# Side-chain swaps in a nanobody against YaaA

The target is the S4 domain-containing protein YaaA from an Armatimonadota bacterium.

Target sequence: MTEVPVRTGVITLGQLLKFIGMIPTGGEIKSFLMETSIKVNGEHENRRGRKLSPGDVVEVEGHEAVTLTIADM

Starting nanobody, numbered sequentially along the chain: QVQLVETGGGLVQPGGSLRLSCTASGFTLMYYLMNWVRQAPGKGLEWLSSITSILGRTTYADSVKGRFTISRDNAKNTLYLQMNSLQPDDTAVYFCARTEFGEDGFDIDYWGQGTQVTVSS

Modelled complex:
């Protein structure tokens, strides 16, 4: 499981996917979400605006699961 | 404490190449979206390239696409910019910069001191 540290407590699913490089160059996030199986905390999710918090687990088809952690300053 | 230190700048002739390095301390480079940005004399900031966290997907400004290559070495916690086919209008101070999440999207929260690149005969 890959950890992604964040300084602020809330990011959206769309922001996470862009930040970690899952959205193909030239690709749109809405299309990616429609074409790719994604789970948040074990439940299917397709909304780019889904808010995520530290401890949430995001599973993207074909990739190692990702969890958010709180970054130390 | 977070620090970014650029090295590798200098004087180069037109058509030449340089490799810039940015060594990060106080954080793990691969967990952040990282950027190269330059500022030519008397001009504003120009974004050049980014590499995403984790998967390392790269993007480039049209002005440098095909000539510049961003990369990183996670074991050395170092970001690189390979610059080929340099021209006089590439003369600038080059900065590496770290991106963090903000309320309205992505924000740059730390900058290096910059390294001068001068392309002249």
């Amino acid at each position: 499981m890959t950890e992604v540290p964040v300084r602020t407590g809330v990011i959206t699913l769309g922001q996470l996917l862009k930040f970690i490089g899952m959205i193909p160059t030239g690709g749109e996030i809405k299309s990616f979400l429609m074409e790719t199986s994604i789970k948040v905390n074990g439940e299917h999710e397709n909304r780019r605006g889904r808010k995520l918090s530290p401890g949430d687990v995001v599973e993207v088809e074909g990739h190692e699961a990702v969890t958010l952690t709180i970054a130390d300053m | 404490q977070v620090q970014l230190v650029e090295t590798g700048g200098g004087l180069v002739q037109p058509g030449g190449s340089l490799r810039l390095s940015c060594t990060a301390s106080g954080f793990t480079l691969m967990y952040y979206l990282m950027n190269w940005v330059r500022q030519a004399p008397g001009k504003g900031l120009e974004w050049l390239s980014s590499i995403t966290s984790i998967l390392g997907r790269t993007t480039y400004a049209d002005s440098v696409k095909g000539r510049f290559t961003i990369s990183r070495d996670n074991a050395k916690n170092t970001l690189y910019l390979q610059m080929n086919s340099l021209q006089p209008d590439d003369t600038a101070v080059y900065f590496c910069a770290r991106t963090e999440f903000g309320e309205d999207g992505f924000d740059i929260d730390y900058w290096g001191q910059g390294t001068q690149v001068t392309v002249s005969s």

All structures and outcomes here are computed predictions, not experimental measurements.

## Round 1: S53N

The CDR2 swap S53N is predicted to weaken binding greatly relative to the starting design, our first parent. Binder S53 rests against target F19 and hydrogen-bonds to its backbone through both main chain and side chain. The asparagine variant has no reliable docked arrangement, so its contacts cannot be read.

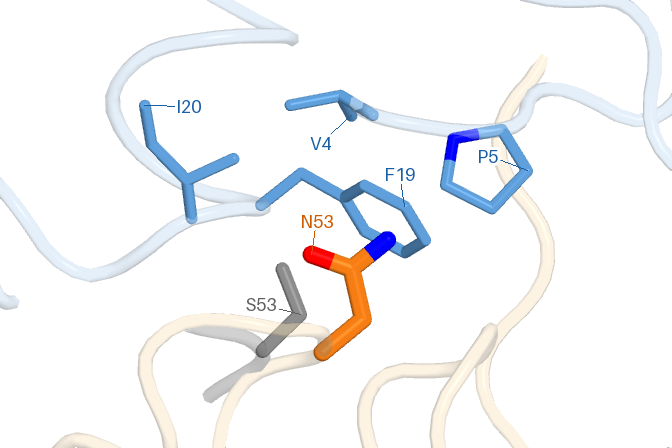
S53N, with the old side chain gray, the new one orange, and target V4, P5, F19 and I20 blue. In every panel, a dashed line is a polar contact in that particular model; some don't hold up in repeat predictions, and the text doesn't count them.

## Round 2: S53L

S53L is also expected to give a much weaker binder. Leucine is larger and lacks the hydroxyl that serine offers the backbone of target F19. Either difference could matter, but the variant cannot be placed with confidence.

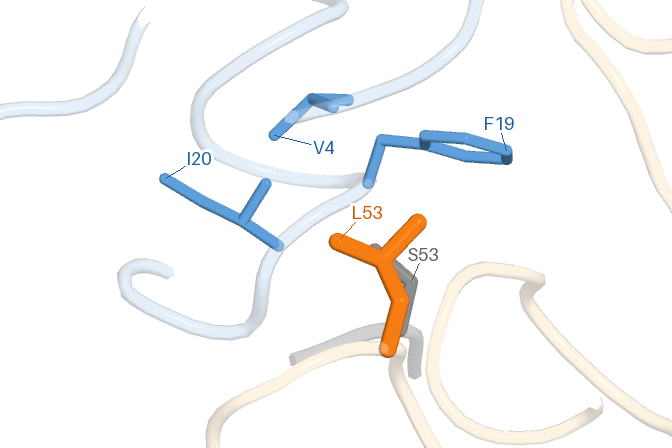
S53L beside target V4, F19 and I20.

## Round 3: S53M

With S53M, predicted binding weakens sharply, and the complex is again uncertain. Methionine is more flexible than leucine yet also fails, suggesting that flexibility cannot replace a small polar group beside target F19.

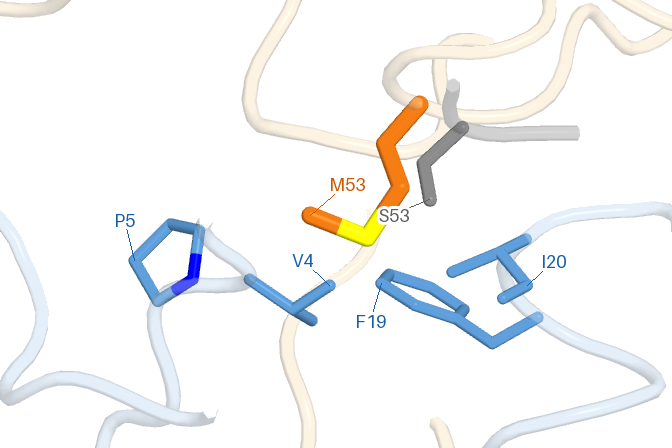
S53M with target V4, P5, F19 and I20.

## Round 4: E100D

E100D, in CDR3, is predicted to strengthen binding, and this variant becomes the parent. Glutamate lies against target R7 and hydrogen-bonds to its backbone. The shorter aspartate keeps the charge but only grazes target P5, R7 and F19, so the contacts do not explain the gain.

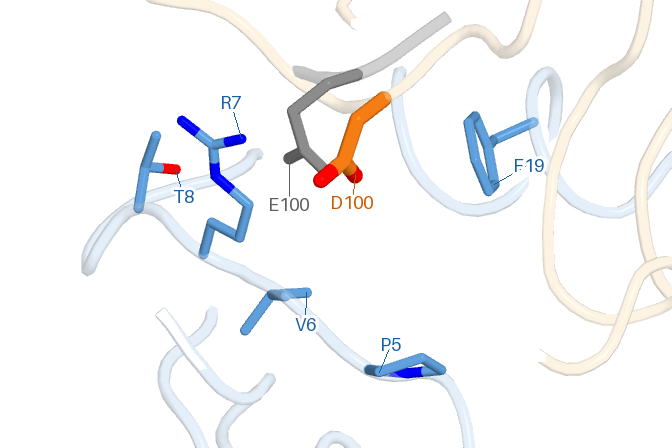
E100D near target P5, V6, R7, T8 and F19.

## Round 5: R57H

A weaker binder is expected from R57H, in CDR2. Arginine hydrogen-bonds to the backbone of target G21 and I23 and lies along I23, P24 and T25. Histidine meets only G21, probably because it lacks the reach to follow this loop. Arginine stays.

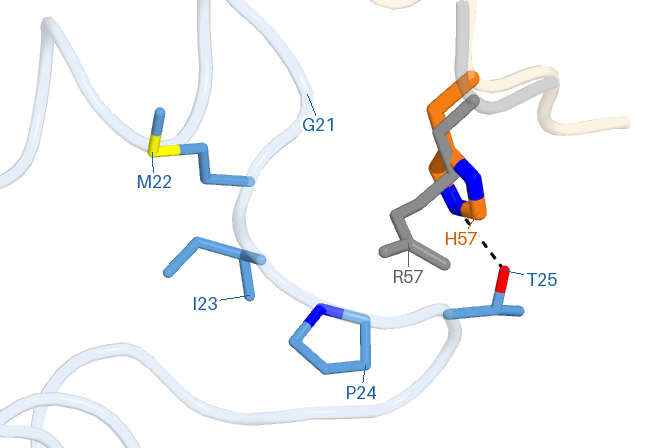
R57H beside target G21, I23, P24 and T25.

## Round 6: F106H

The CDR3 swap F106H is predicted to weaken binding severely. Phenylalanine sits against Q15, K18 and F19 on a target helix, whereas the variant has no dependable placement. A smaller, more polar ring may cover that surface poorly.

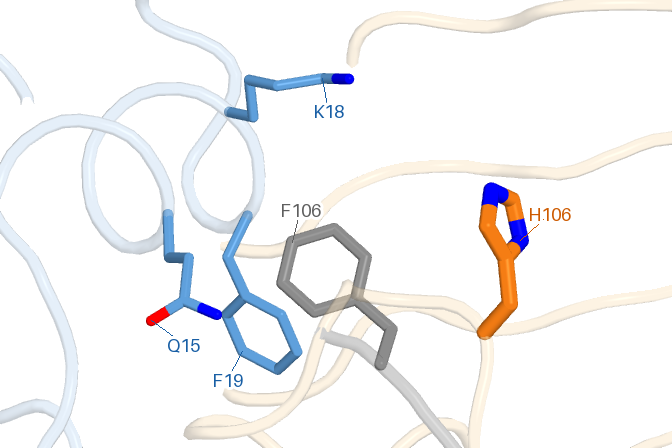
F106H, laid onto the parent's pose, with target Q15, K18 and F19.

## Round 7: G105K

G105K, also in CDR3, is expected to make a far weaker binder. Glycine brushes target Q15, while lysine finds no lasting partner. Binder R57 loses its hydrogen bond to target I23 and its contact with T25, and binder F101 leaves target V6. These scattered losses suggest that glycine permits a loop shape that seats the whole nanobody.

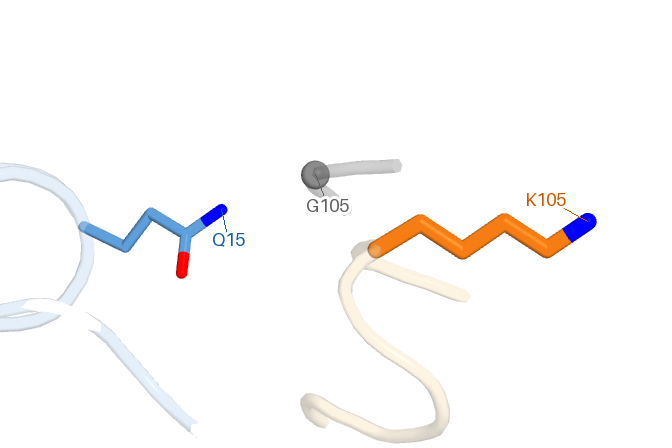
G105K near target Q15.

## Round 8: S53W

Predicted binding is much weaker with S53W. No trustworthy complex emerges, but the bulky indole plausibly prevents the close approach that lets serine bond to the backbone of target F19.

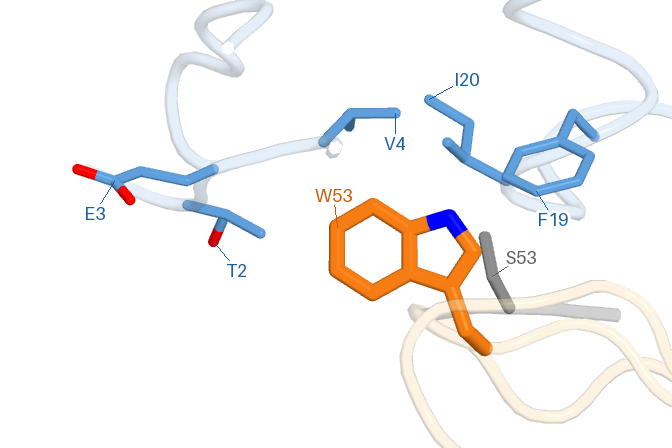
S53W with target T2, E3, V4, F19 and I20.

## Round 9: F101L

F101L, in CDR3, is predicted to strengthen binding. Leucine keeps phenylalanine's contacts with target I11, Q15, L16 and F19, gives up V6, and adds a main-chain hydrogen bond with R7. A smaller hydrophobic group may let the backbones draw closer.

Elsewhere, binder V2, F27 and Y31 gain contacts with target M73, D72 and E3, respectively. Binder S53 loses its side-chain bond to target F19, and binder R57 and F106 part from target T25 and Q15. The parent is now E100D+F101L.

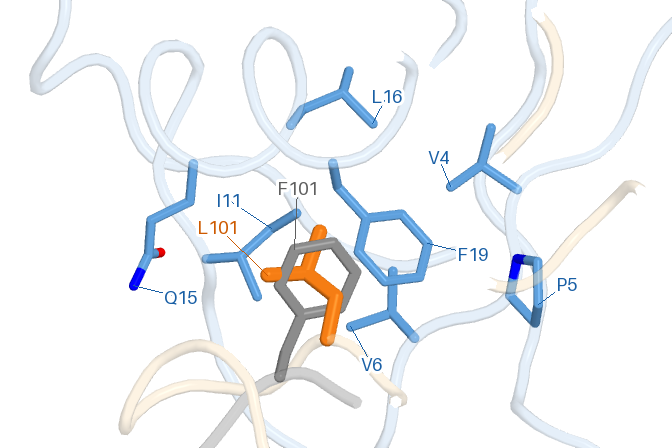
F101L among target V6, I11, Q15, L16 and F19.

## Round 10: S53Y

The S53Y variant is expected to be a much weaker binder. In this parent, serine pairs its backbone with target F19 and nestles against F19 and I20. With tyrosine the docking is unresolved. Since serine's side-chain bond is already absent, size looks the likelier problem.

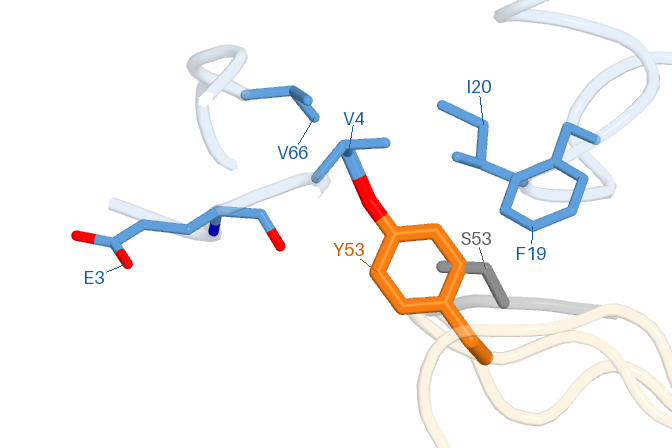
S53Y with target E3, V4, F19, I20 and V66.

## Round 11: D109V

A stronger binder is expected from D109V, in CDR3. Aspartate has no persistent target contact in this parent, and valine only skims target R7, while binder D100 loses a salt bridge it had formed with R7. The contacts offer no clear reason for the gain. The parent becomes E100D+F101L+D109V.

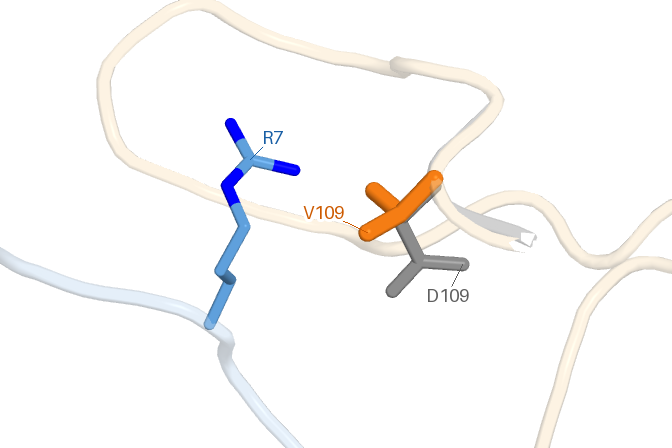
D109V beside target R7.

## Round 12: L101K

L101K is predicted to weaken binding greatly. Lysine retains target I11, Q15 and the main-chain bond with R7, adds contact with V6, and bonds to the backbone of T8 and V10. However, it abandons L16 and F19, and binder F106 loses target K18, among other shifts. Extra hydrogen bonds apparently cannot repay lost hydrophobic packing and a charge near nonpolar residues.

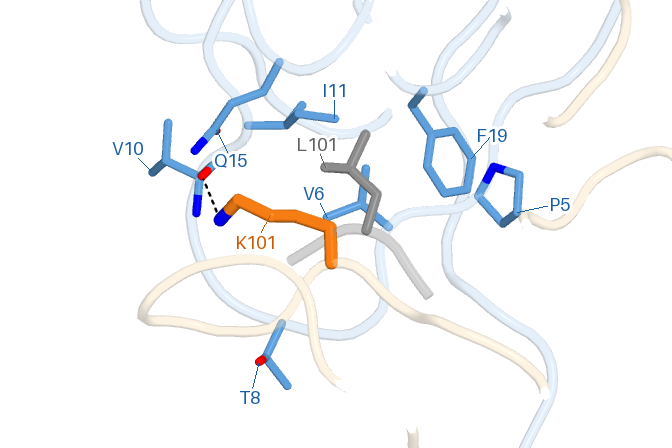
L101K among target V6, T8, V10, I11, Q15 and F19.

## Round 13: I54N

I54N, in CDR2, leaves predicted binding about the same, so the parent stands. Isoleucine touches target T2 and I20, and asparagine keeps only I20. Binder S53 and L55 lose contact with target I20, but S53 regains its side-chain bond to target F19, which may compensate.

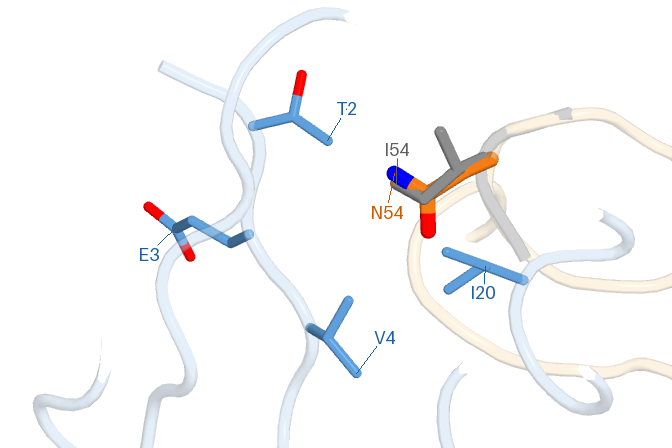
I54N with target T2, E3, V4 and I20.

## Round 14: Y31F

Binding is predicted to be essentially unchanged by Y31F, in CDR1, and the swap is not kept. Both rings lie against target E3 and P5, suggesting that the hydroxyl adds little.

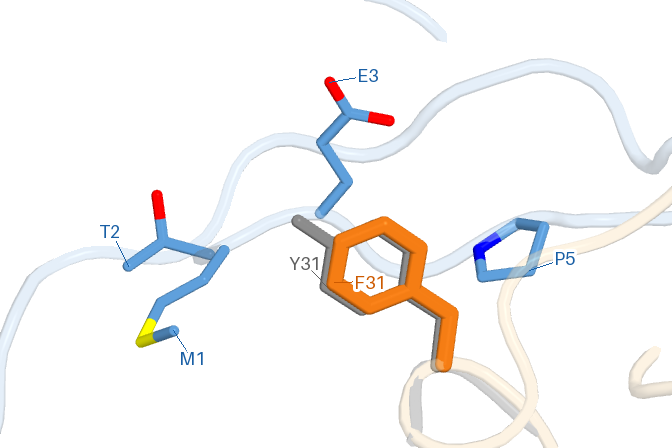
Y31F near target M1, T2, E3 and P5.

## Round 15: L33I

The CDR1 variant L33I is expected to bind about as well as the parent, which stays. Both isomers contact target F19, so either hydrophobic shape seems adequate. Binder V109 settles against target R7, while binder R57 slips off target I23.

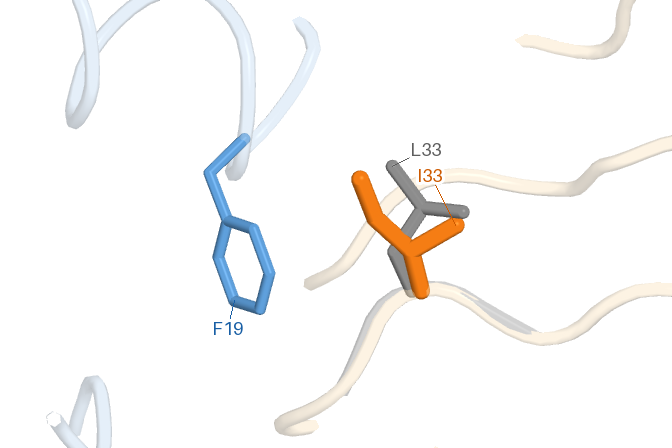
L33I beside target F19.

## Round 16: R98Y

With R98Y, at the base of CDR3, predicted binding weakens sharply. Arginine hydrogen-bonds to the backbone of target D72, whereas tyrosine leans on M73. Binder V2, F27 and Y32 also lose interactions with D72. New contacts with M73 and a restored salt bridge from binder D100 to target R7 seem too little to replace that network.

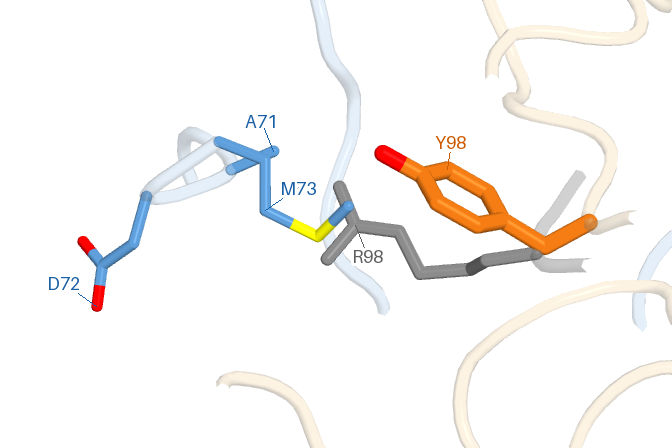
R98Y with target A71, D72 and M73.

## Round 17: S53N

On the current parent, S53N is again expected to give a far weaker binder. Asparagine still touches target F19 and I20, but trades the main-chain bond with F19 for a bond to the backbone of E3. Binder L55 loses its main-chain bond with target I20 and its packing against I20 and G21. Even modest extra bulk appears to pry CDR2 away.

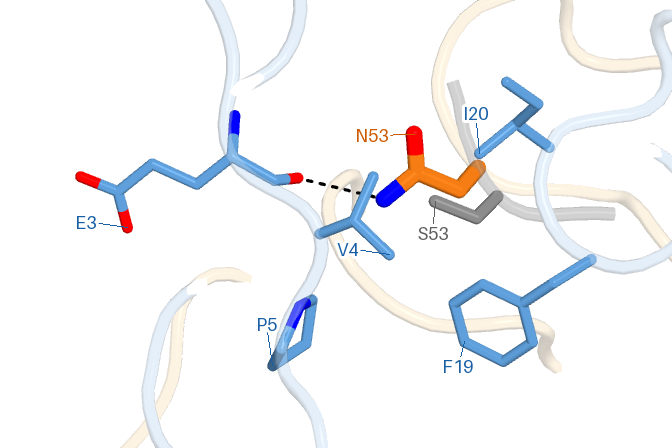
S53N with target E3, V4, P5, F19 and I20.

## Round 18: Y110M

Y110M, at the end of CDR3, makes little difference to predicted binding and is not carried forward. Tyrosine has only glancing contact with target D72 and M73, and methionine has no stable partner, while binder I54 gains target V4. The position seems peripheral.

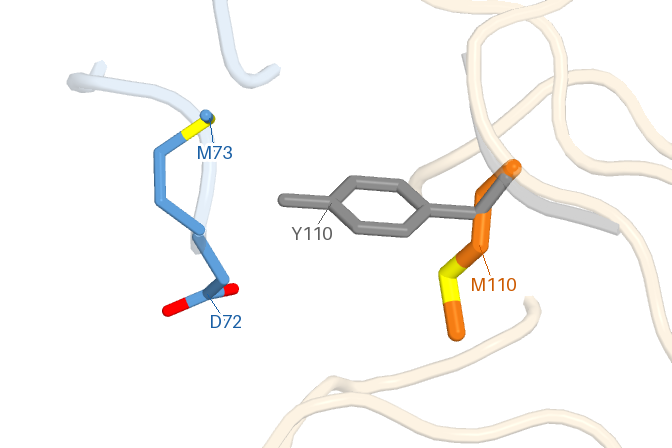
Y110M near target D72 and M73.

## The final design: E100D+F101L+D109V

The best design carries these three CDR3 swaps and is expected to be a much stronger binder than the start, with a confidently modelled interface.

Final sequence: QVQLVETGGGLVQPGGSLRLSCTASGFTLMYYLMNWVRQAPGKGLEWLSSITSILGRTTYADSVKGRFTISRDNAKNTLYLQMNSLQPDDTAVYFCARTDLGEDGFDIVYWGQGTQVTVSS

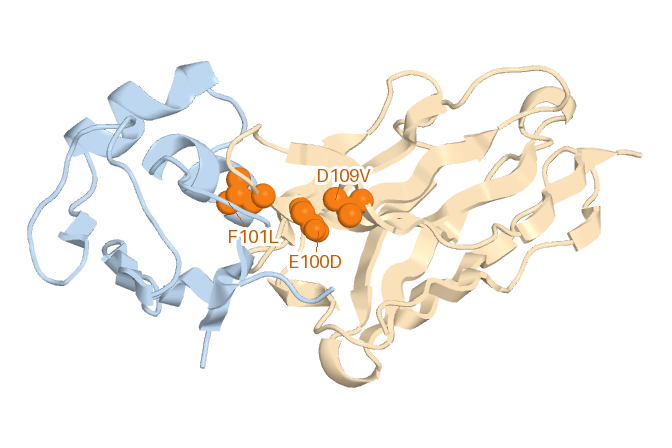
The final complex, with the target pale blue, the binder pale orange, and the E100D+F101L+D109V side chains as orange spheres.

## What YaaA wants from a binder

The predictions favor hydrophobic cover around target F19: leucine over phenylalanine at binder position 101, phenylalanine at 106, and leucine or isoleucine at 33. They also favor close backbone pairing, with binder S53 and L55 bonded to target F19 and I20, and binder L101 and E103 to target R7 and T8. Arginine is preferred at binder positions 57 and 98, where it reaches the backbone of target G21 and D72, respectively.

Near target R7, the predictions favor binder D100 and V109, for reasons the contacts leave unclear. Binder positions 31, 54 and 110 tolerate the swaps tried. The predictions argue against enlarging binder S53, replacing G105 with lysine, or putting charged or polar side chains at 101 and 106, even when new hydrogen bonds result.